The binder covers a largely helical surface of an RNA polymerase sigma-70 factor from Carboxylicivirga, where patches of hydrophobic side chains lie among charged ones. It is an 83-residue minibinder with three helices. All structures and outcomes here, including effects on binding, are computational predictions rather than experimental measurements.

Target sequence, possibly a single domain: MKDNKEVLIVSQLIDGDEKAVAWIVSNYRLRLLNFIQQSLPKEEDVESLVQEVFLIIWNKRKTLKQDASLEAFIFTVARNLMIDHMRKLIRQRKYIEETIASSQDIDDSTVESIEYKEVEQQVFKCIDELPAKGREIFILNKIEGMSYRAIAQMLGISEHTVNAHMYNSTKFLKNNLKELICLLIVLLVAG

Starting binder sequence: DDDELEEIKKEIAKAIIEDLAKQIRKIAKANGIDDSKAEAKIAEIDEALDGGGATLDDFLEYIIILLVLLAEMRKKAAEKRRR

Computed backbone of the complex, before any changes:
Amino acid sequence: MKDNKEVLIVSQLIDGDEKAVAWIVSNYRLRLLNFIQQSLPKEEDVESLVQEVFLIIWNKRKTLKQDASLEAFIFTVARNLMIDHMRKLIRQRKYIEETIASSQDIDDSTVESIEYKEVEQQVFKCIDELPAKGREIFILNKIEGMSYRAIAQMLGISEHTVNAHMYNSTKFLKNNLKELICLLIVLLVAG
Amino acid sequence: DDDELEEIKKEIAKAIIEDLAKQIRKIAKANGIDDSKAEAKIAEIDEALDGGGATLDDFLEYIIILLVLLAEMRKKAAEKRRR
């Protein structure tokens, strides 16, 4: 249910009362910093994007309906700003890659690439949360390339049991790493 | 709007997959590590993506596999240097 204070803030925002933006800054700045910081690697970029969110909220105030969720409006603006920022960086990266490719990358060892170390740590943390047997079977199959039959023989279990562990482990990783997609997007774009 | 976001995520996910494959190959070549298993996995992922029906969940799975493989390659490279 909507907070009565938020209903007042929406009304004030629509009416062009700058006190509404001041209240939003006071109550949402830290949440927006945390949301965007999880998506961006540099803190100074986060501060600038948060400030831009508040400017966009003010500029888009006339699109807001009285019965709208203030929280949904604020985070929709933040998400769309991040998407637009990422599109710009993707275009810049594609231009650089095309320029390098056309110059025949004989010394490709000097080309900077994205460092995935922080993302790798999050993935391994999630893998470490798997039950030990499921984790072992996932690594043997997906990384070492062992068949279900070979794993079953090695571990003294049925192929059906190997399949069940793989299903559960893969499902767990997908469910717990969905939000990591947003982080990977930002890391690729910022790199 | 939701369709546009999903398309951007897929485009970025594909770029990440291609970059991870390049880094895995680079580490293997630079350190003389047998990359036949890694190339087989990369080829399997490329074939699955060429099928055209991959969902965002499929791209996520492929990125996870390649990140773990990249980390294992780095561990193998570090072990080989210490020998």

Each candidate makes one or two swaps in the working design, the best binder so far, and is compared with it.

## Candidate 1: positions 70 and 74

L70F+R74Y is predicted to be neutral. On binder helix 3, Leu70 only grazes the target, whereas Phe70 rests against its Tyr116, Val119 and Glu120. Tyr74 gives up the arginine's salt bridge to target Glu120 and lies against that residue and Lys117. The binder shifts, and the added packing may simply offset what is lost. Neither swap is kept.

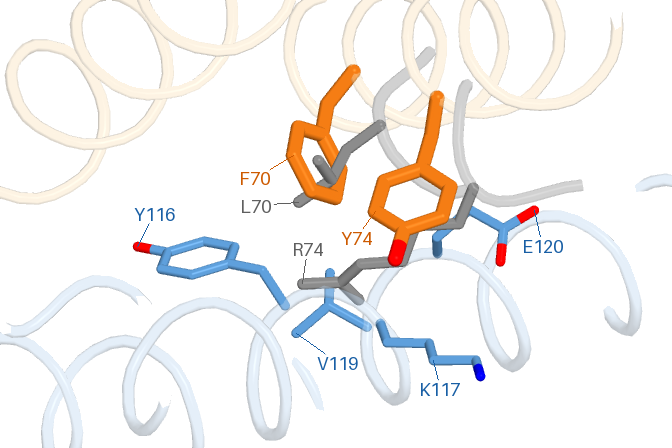
L70F+R74Y near target Tyr116, Lys117, Val119 and Glu120, with old side chains in gray, new ones in orange and target residues in blue. Here and below, any dashes link polar atoms that lie close in one sampled model; some don't hold up in repeat predictions, and the text doesn't count them.

## Candidate 2: positions 37 and 64

K37R+I64G gives a poorer predicted binder and is dropped. Beforehand, Lys37 on helix 2 pairs with target Glu144, and Ile64 on helix 3 sits against target Leu173 and Leu177. The new complex cannot be placed reliably. Arginine preserves the charge, while glycine removes a hydrophobic side chain and tends to weaken helices, making I64G the likelier cause.

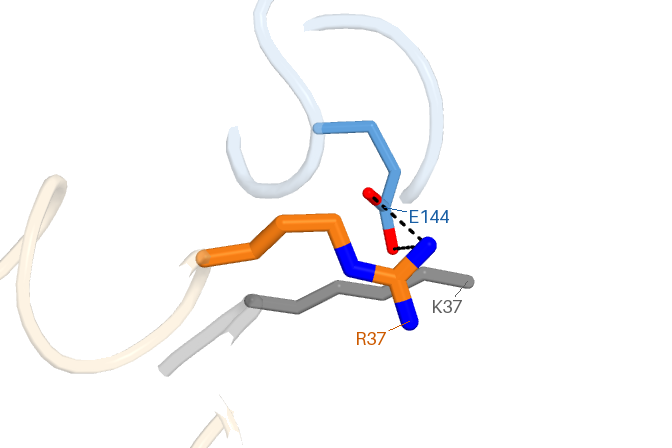
K37R beside target Glu144.

## Candidate 3: positions 11 and 16

For E11D+I16V, both on helix 1, the predicted effect is negligible. The shorter Asp11 loses the glutamate's salt bridge to target Lys94. Val16 retains the contacts with target Leu184 and Leu188 and adds Ile185 as the binder shifts. That salt bridge appears dispensable here, and the starting sequence stays in place.

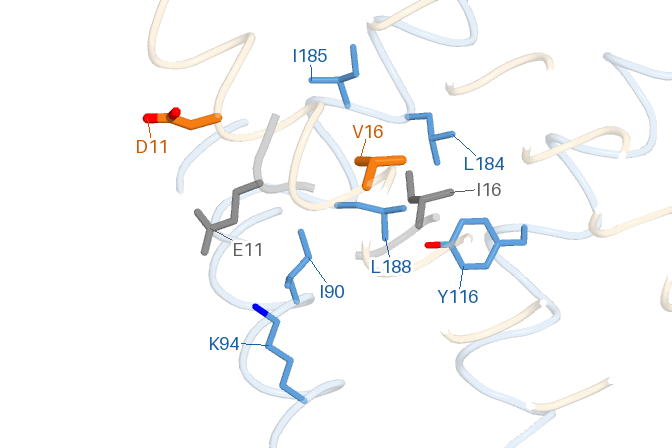
E11D+I16V with target Lys94, Leu184, Ile185 and Leu188.

## Candidate 4: position 60

L60F is predicted to be neutral and is not adopted. Leu60, on helix 3, touches target Lys174, Lys178 and Ile181, of which the phenylalanine keeps only Ile181. Packing along the two flexible lysines therefore seems to contribute little.

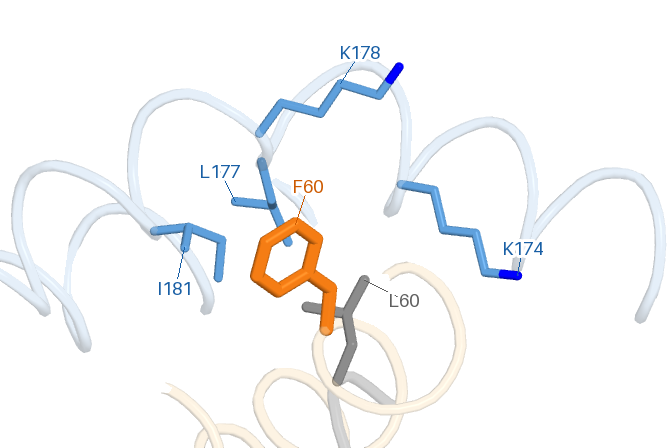
L60F among target Lys174, Leu177, Lys178 and Ile181.

## Candidate 5: positions 20 and 68

The predicted effect of L20Y+V68A is negative, so the working design stands. Binder Leu20 originally meets target Tyr116, while Val68 on helix 3 nestles against target Phe124 and Ile143. No dependable arrangement emerges after the swaps. Alanine may underfill its hydrophobic site or tyrosine may crowd its own, and the pair cannot separate these possibilities.

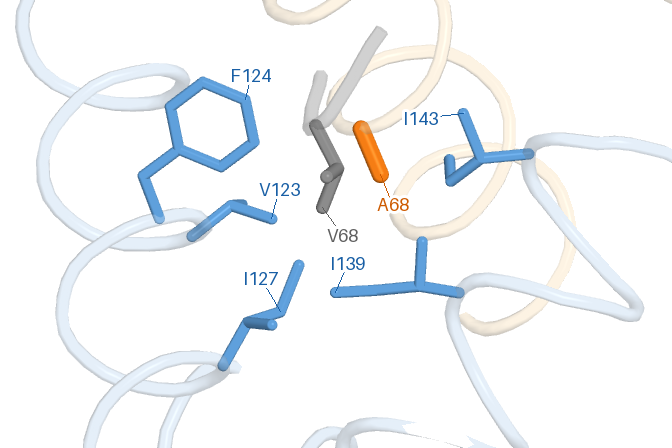
V68A near target Phe124, Ile127, Ile139 and Ile143.

## Candidate 6: position 19

D19F makes a far better predicted binder. Asp19, on helix 1, hydrogen-bonds to target Tyr116, whereas Phe19 packs against both that ring and Leu188. An aromatic side chain plausibly covers these nonpolar surfaces better than a carboxylate, which is costly to strip of water.

The binder also resettles. Its Lys41, Leu67 and Val68 gain contact with target Ile143, Ile181 and Phe138, respectively, while other contacts lapse, including that of Leu20 with target Tyr116. This candidate becomes the working design.

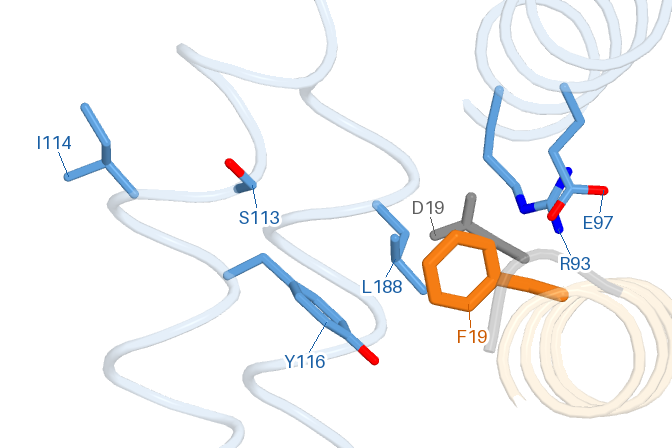
D19F with target Tyr116 and Leu188.

## Candidate 7: positions 12 and 15

I12N+A15Q is predicted to be beneficial. On helix 1, Ile12 touches target Ile90 and Ile185; in the adjusted pose, Asn12 touches Ile185 and Val189. Gln15 also reaches target Val189, where alanine had no lasting contact. Polar side chains may suit this edge by packing with their carbon atoms while leaving their amides in water. Neither swap can be credited alone, and both are carried forward.

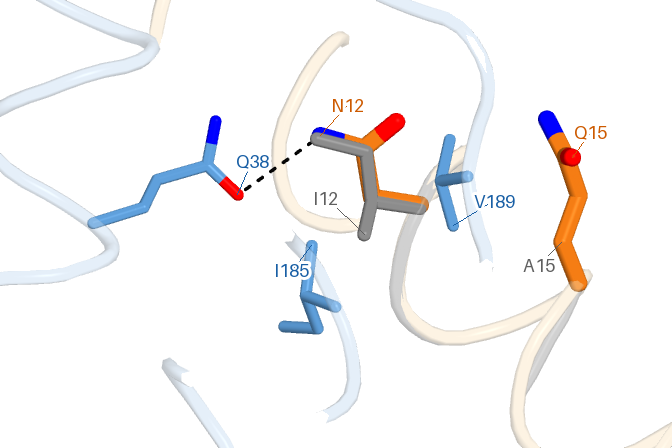
I12N+A15Q near target Gln38, Ile185 and Val189, with the old binder laid onto the new pose.

## Candidate 8: position 64

I64D is predicted to be strongly deleterious and is discarded. Binder Ile64 lies against target Leu173, Leu177 and Lys174, and with aspartate there the complex has no reliable pose. The probable cause is lost hydrophobic packing, compounded by a charge facing leucines. This also fits the earlier result with glycine.

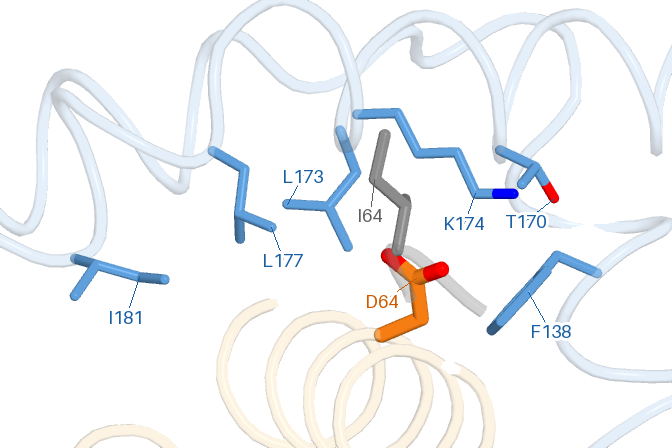
I64D amid target Phe138, Leu173, Lys174 and Leu177.

## Candidate 9: position 41

With K41E, the predicted effect is sharply negative. Lys41, on helix 2, hydrogen-bonds to the backbone of target Lys142 and leans on Ile143. Glu41 instead forms a salt bridge with Lys142, but the binder moves and its Glu61 loses its own bridge to that lysine. Binder Phe19 and Gln15 also part from target Leu188 and Val189. The new charge pair apparently displaces more useful contacts, and Lys41 stays.

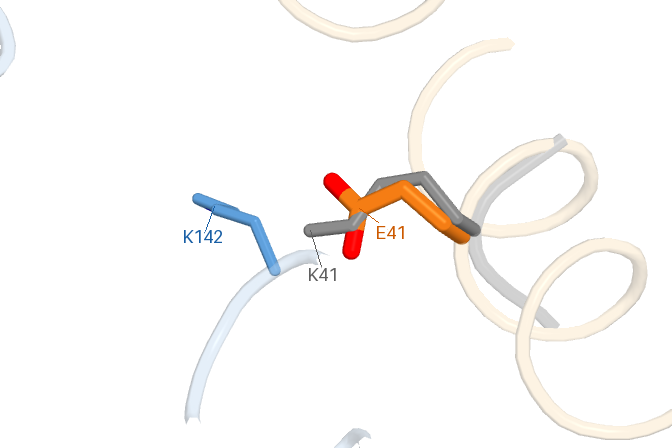
K41E beside target Lys142, with the old binder laid onto the new pose.

## Candidate 10: positions 19 and 67

F19L+L67V yields a much poorer predicted binder and is set aside. Binder Phe19 had covered target Tyr116 and Leu188, and Leu67 on helix 3 had reached target Val123 and Ile181. The candidate has no trustworthy placement. Both swaps shrink a hydrophobic side chain, so either could leave a gap.

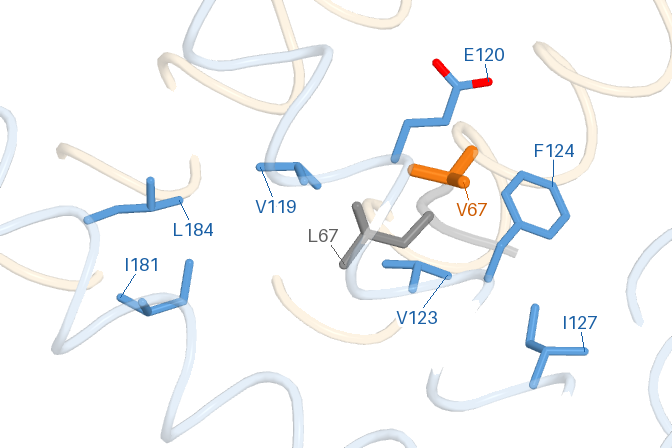
L67V near target Val123, Phe124, Ile181 and Leu184.

## Candidate 11: positions 9 and 67

K9M+L67M is predicted to be deleterious. On helix 1, Lys9 lies against target Gln38, but Met9 finds no stable partner. As the binder shifts, Met67 keeps target Val123 and exchanges Ile181 for Phe124. Leucine's shape may fit better than either methionine or valine, although neither replacement is tested alone. The working design is unchanged.

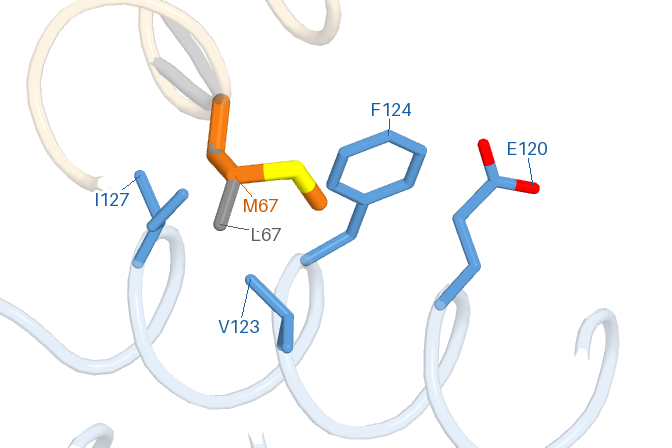
L67M with target Glu120, Val123, Phe124 and Ile127, with the old binder laid onto the new pose.

## Candidate 12: positions 37 and 64

The predicted effect of K37D+I64A is strongly negative, and neither swap is retained. Binder Asp37 turns the salt bridge with target Glu144 into a close approach of like charges. Ala64 still touches target Leu173 but falls short of Lys174 and Leu177, and helix 1 loses contact with target Leu188 and Val189. Repulsion and an underfilled hydrophobic site could each contribute.

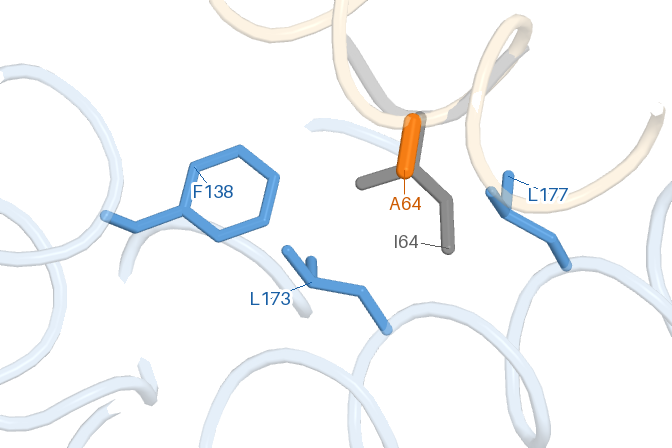
I64A near target Phe138, Leu173 and Leu177, with the old binder laid onto the new pose.

## Candidate 13: position 19

F19K is a far poorer predicted binder. The lysine still lies along target Tyr116 but lacks the phenylalanine's contact with Leu188, and binder Gln15 leaves target Val189 as the pose changes. A slender, charged chain seems unable to substitute for the broad ring, so Phe19 remains.

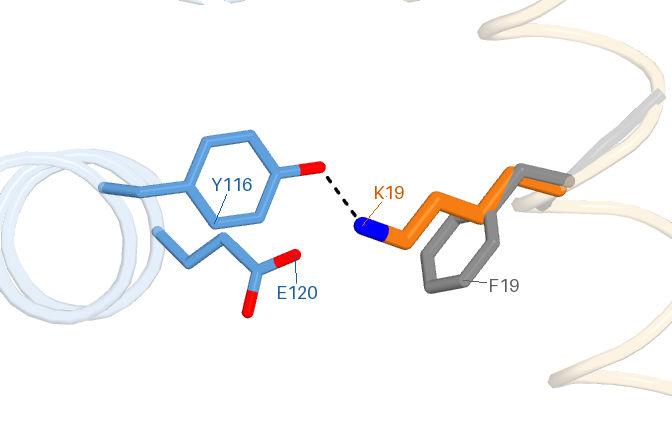
F19K near target Tyr116 and Glu120, with the old binder laid onto the new pose.

## Candidate 14: position 19

F19L on its own is predicted to be highly deleterious and is not kept. Leu19 merely brushes target Tyr116 and Leu188, the binder shifts, and its Gln15 again loses target Val189. Hydrophobicity alone thus appears insufficient, with the ring's size and shape also mattering. This swap could account for the loss in candidate 10 without any contribution from L67V.

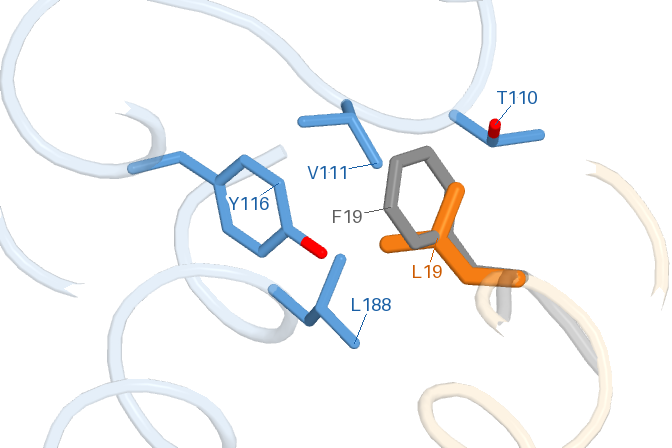
F19L with target Tyr116 and Leu188, with the old binder laid onto the new pose.

## Candidate 15: position 41

K41T has a negative predicted effect. Binder Thr41 hydrogen-bonds to the backbone of target Ile143, replacing the lysine's bond to the Lys142 backbone and its packing on Ile143. Since glutamate also fares poorly, the site probably favors lysine's long chain and backbone-binding amine together. The working design keeps Lys41.

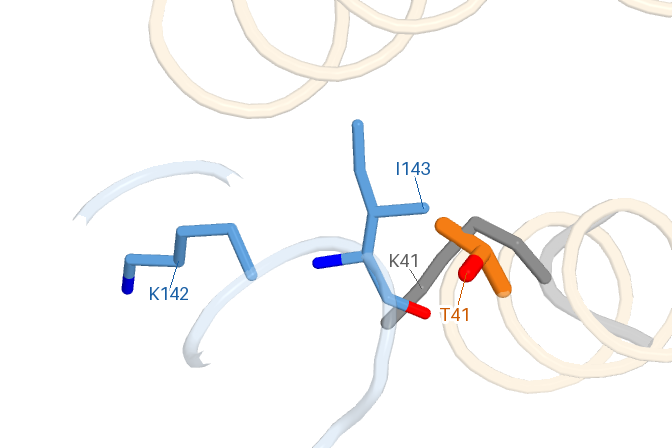
K41T beside target Lys142 and Ile143.

## Candidate 16: positions 68 and 71

V68M+A71G, both on helix 3, is predicted to be severely deleterious and goes no further. Val68 occupies a pocket lined by target Ile127, Phe138, Ile139 and Ile143, while Ala71 meets target Phe124. The altered binder cannot be positioned with confidence. Methionine may overfill the pocket, and glycine may cost both packing and helix stability. Together with candidate 5, this hints at a narrow size preference at position 68, though both tests include another swap.

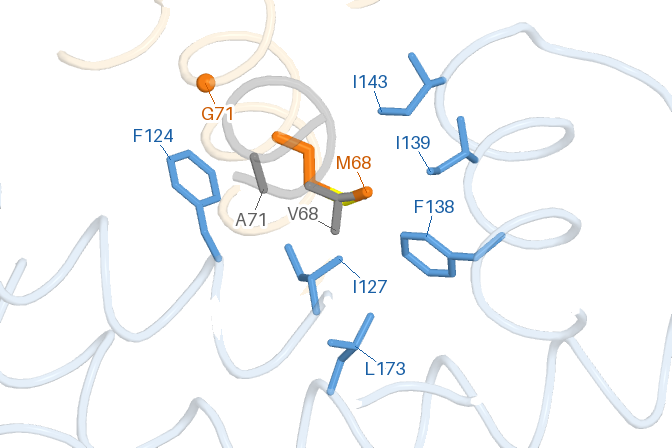
V68M+A71G among target Phe124, Ile127, Phe138, Ile139 and Ile143.

## Candidate 17: position 13

A13Y produces a better predicted binder. Ala13, on helix 1, has no persistent target contact, whereas the tyrosine reaches target Ile185. The ring probably extends the hydrophobic interface at little cost to existing contacts. Tyr13 joins the working design.

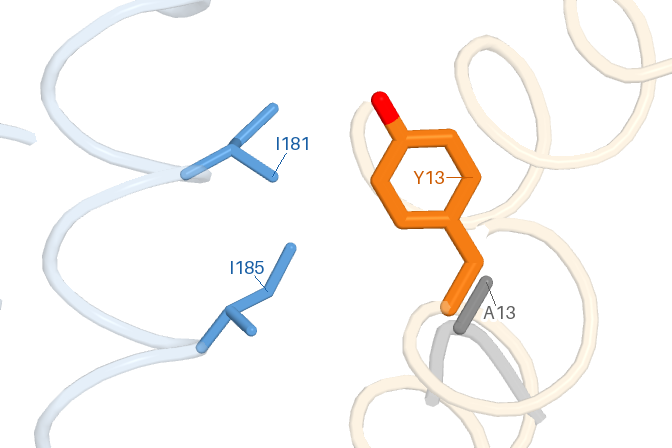
A13Y near target Ile181 and Ile185.

## Candidate 18: positions 72 and 75

For E72Y+K75R, the predicted effect is large and negative. On helix 3, Tyr72 keeps the glutamate's contact with target Ile139 and adds Phe124. Arg75 also turns to Phe124, giving up the lysine's salt bridge with target Asp128 along with its unfavorable proximity to Arg135.

The binder shifts, separating its Val68 from target Ile139, Leu70 from target Phe124 and Lys41 from the target Lys142 backbone. The added bulk may pry apart established contacts, though neither swap is isolated. Both are dropped.

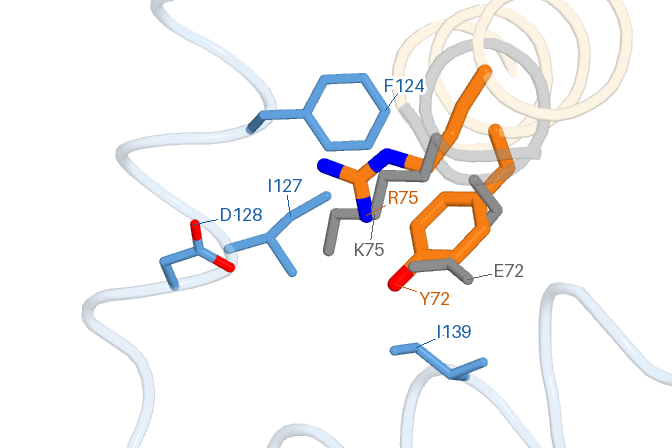
E72Y+K75R with target Phe124, Ile127, Asp128 and Ile139.

## The final design and the target's preferences

The best design overall is candidate 17, carrying I12N+A13Y+A15Q+D19F. It is a far better predicted binder than the starting sequence, and its interface is modelled with confidence.

Final binder sequence: DDDELEEIKKENYKQIIEFLAKQIRKIAKANGIDDSKAEAKIAEIDEALDGGGATLDDFLEYIIILLVLLAEMRKKAAEKRRR

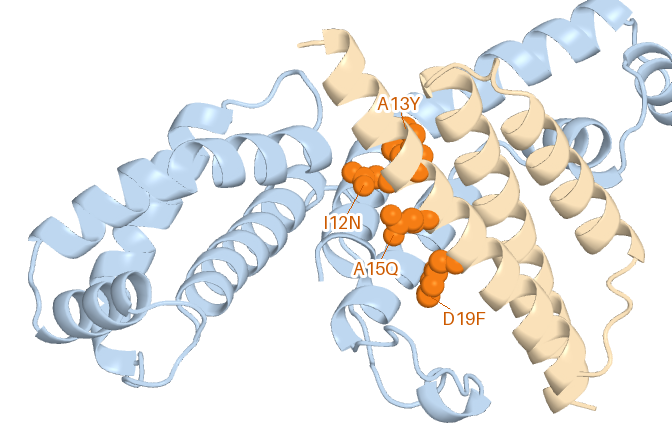
The whole final complex, with the target in pale blue, the binder in pale orange and side chains that differ from the start as orange spheres.

On helix 1, the predictions favor phenylalanine at position 19, spanning target Tyr116 and Leu188; aspartate, leucine and lysine all fare much worse. Tyr13 adds cover over target Ile185, Ile16 lies on the same hydrophobic stretch, and Asn12 and Gln15 are favored as a pair beside target Val189.

On helix 3, they favor retaining the hydrophobic core: Ile64 against target Leu173 and Leu177, Leu67 against Val123 and Ile181, Val68 in the pocket around Phe138, and Ala71 against Phe124. Only position 64 is probed by a single swap, so the other preferences are less certain. Around this core, binder Lys41 is preferred at the target Lys142 backbone. Binder Lys37, Glu61, Arg74 and Lys75 complement target Glu144, Lys142, Glu120 and Asp128, respectively, although their individual worth is not established.

The predictions argue against charging or shrinking position 64, removing the ring at 19, replacing Lys41 with a shorter or acidic residue, and enlarging positions 72 and 75 together. A new contact is favored chiefly when the established hydrophobic packing survives it.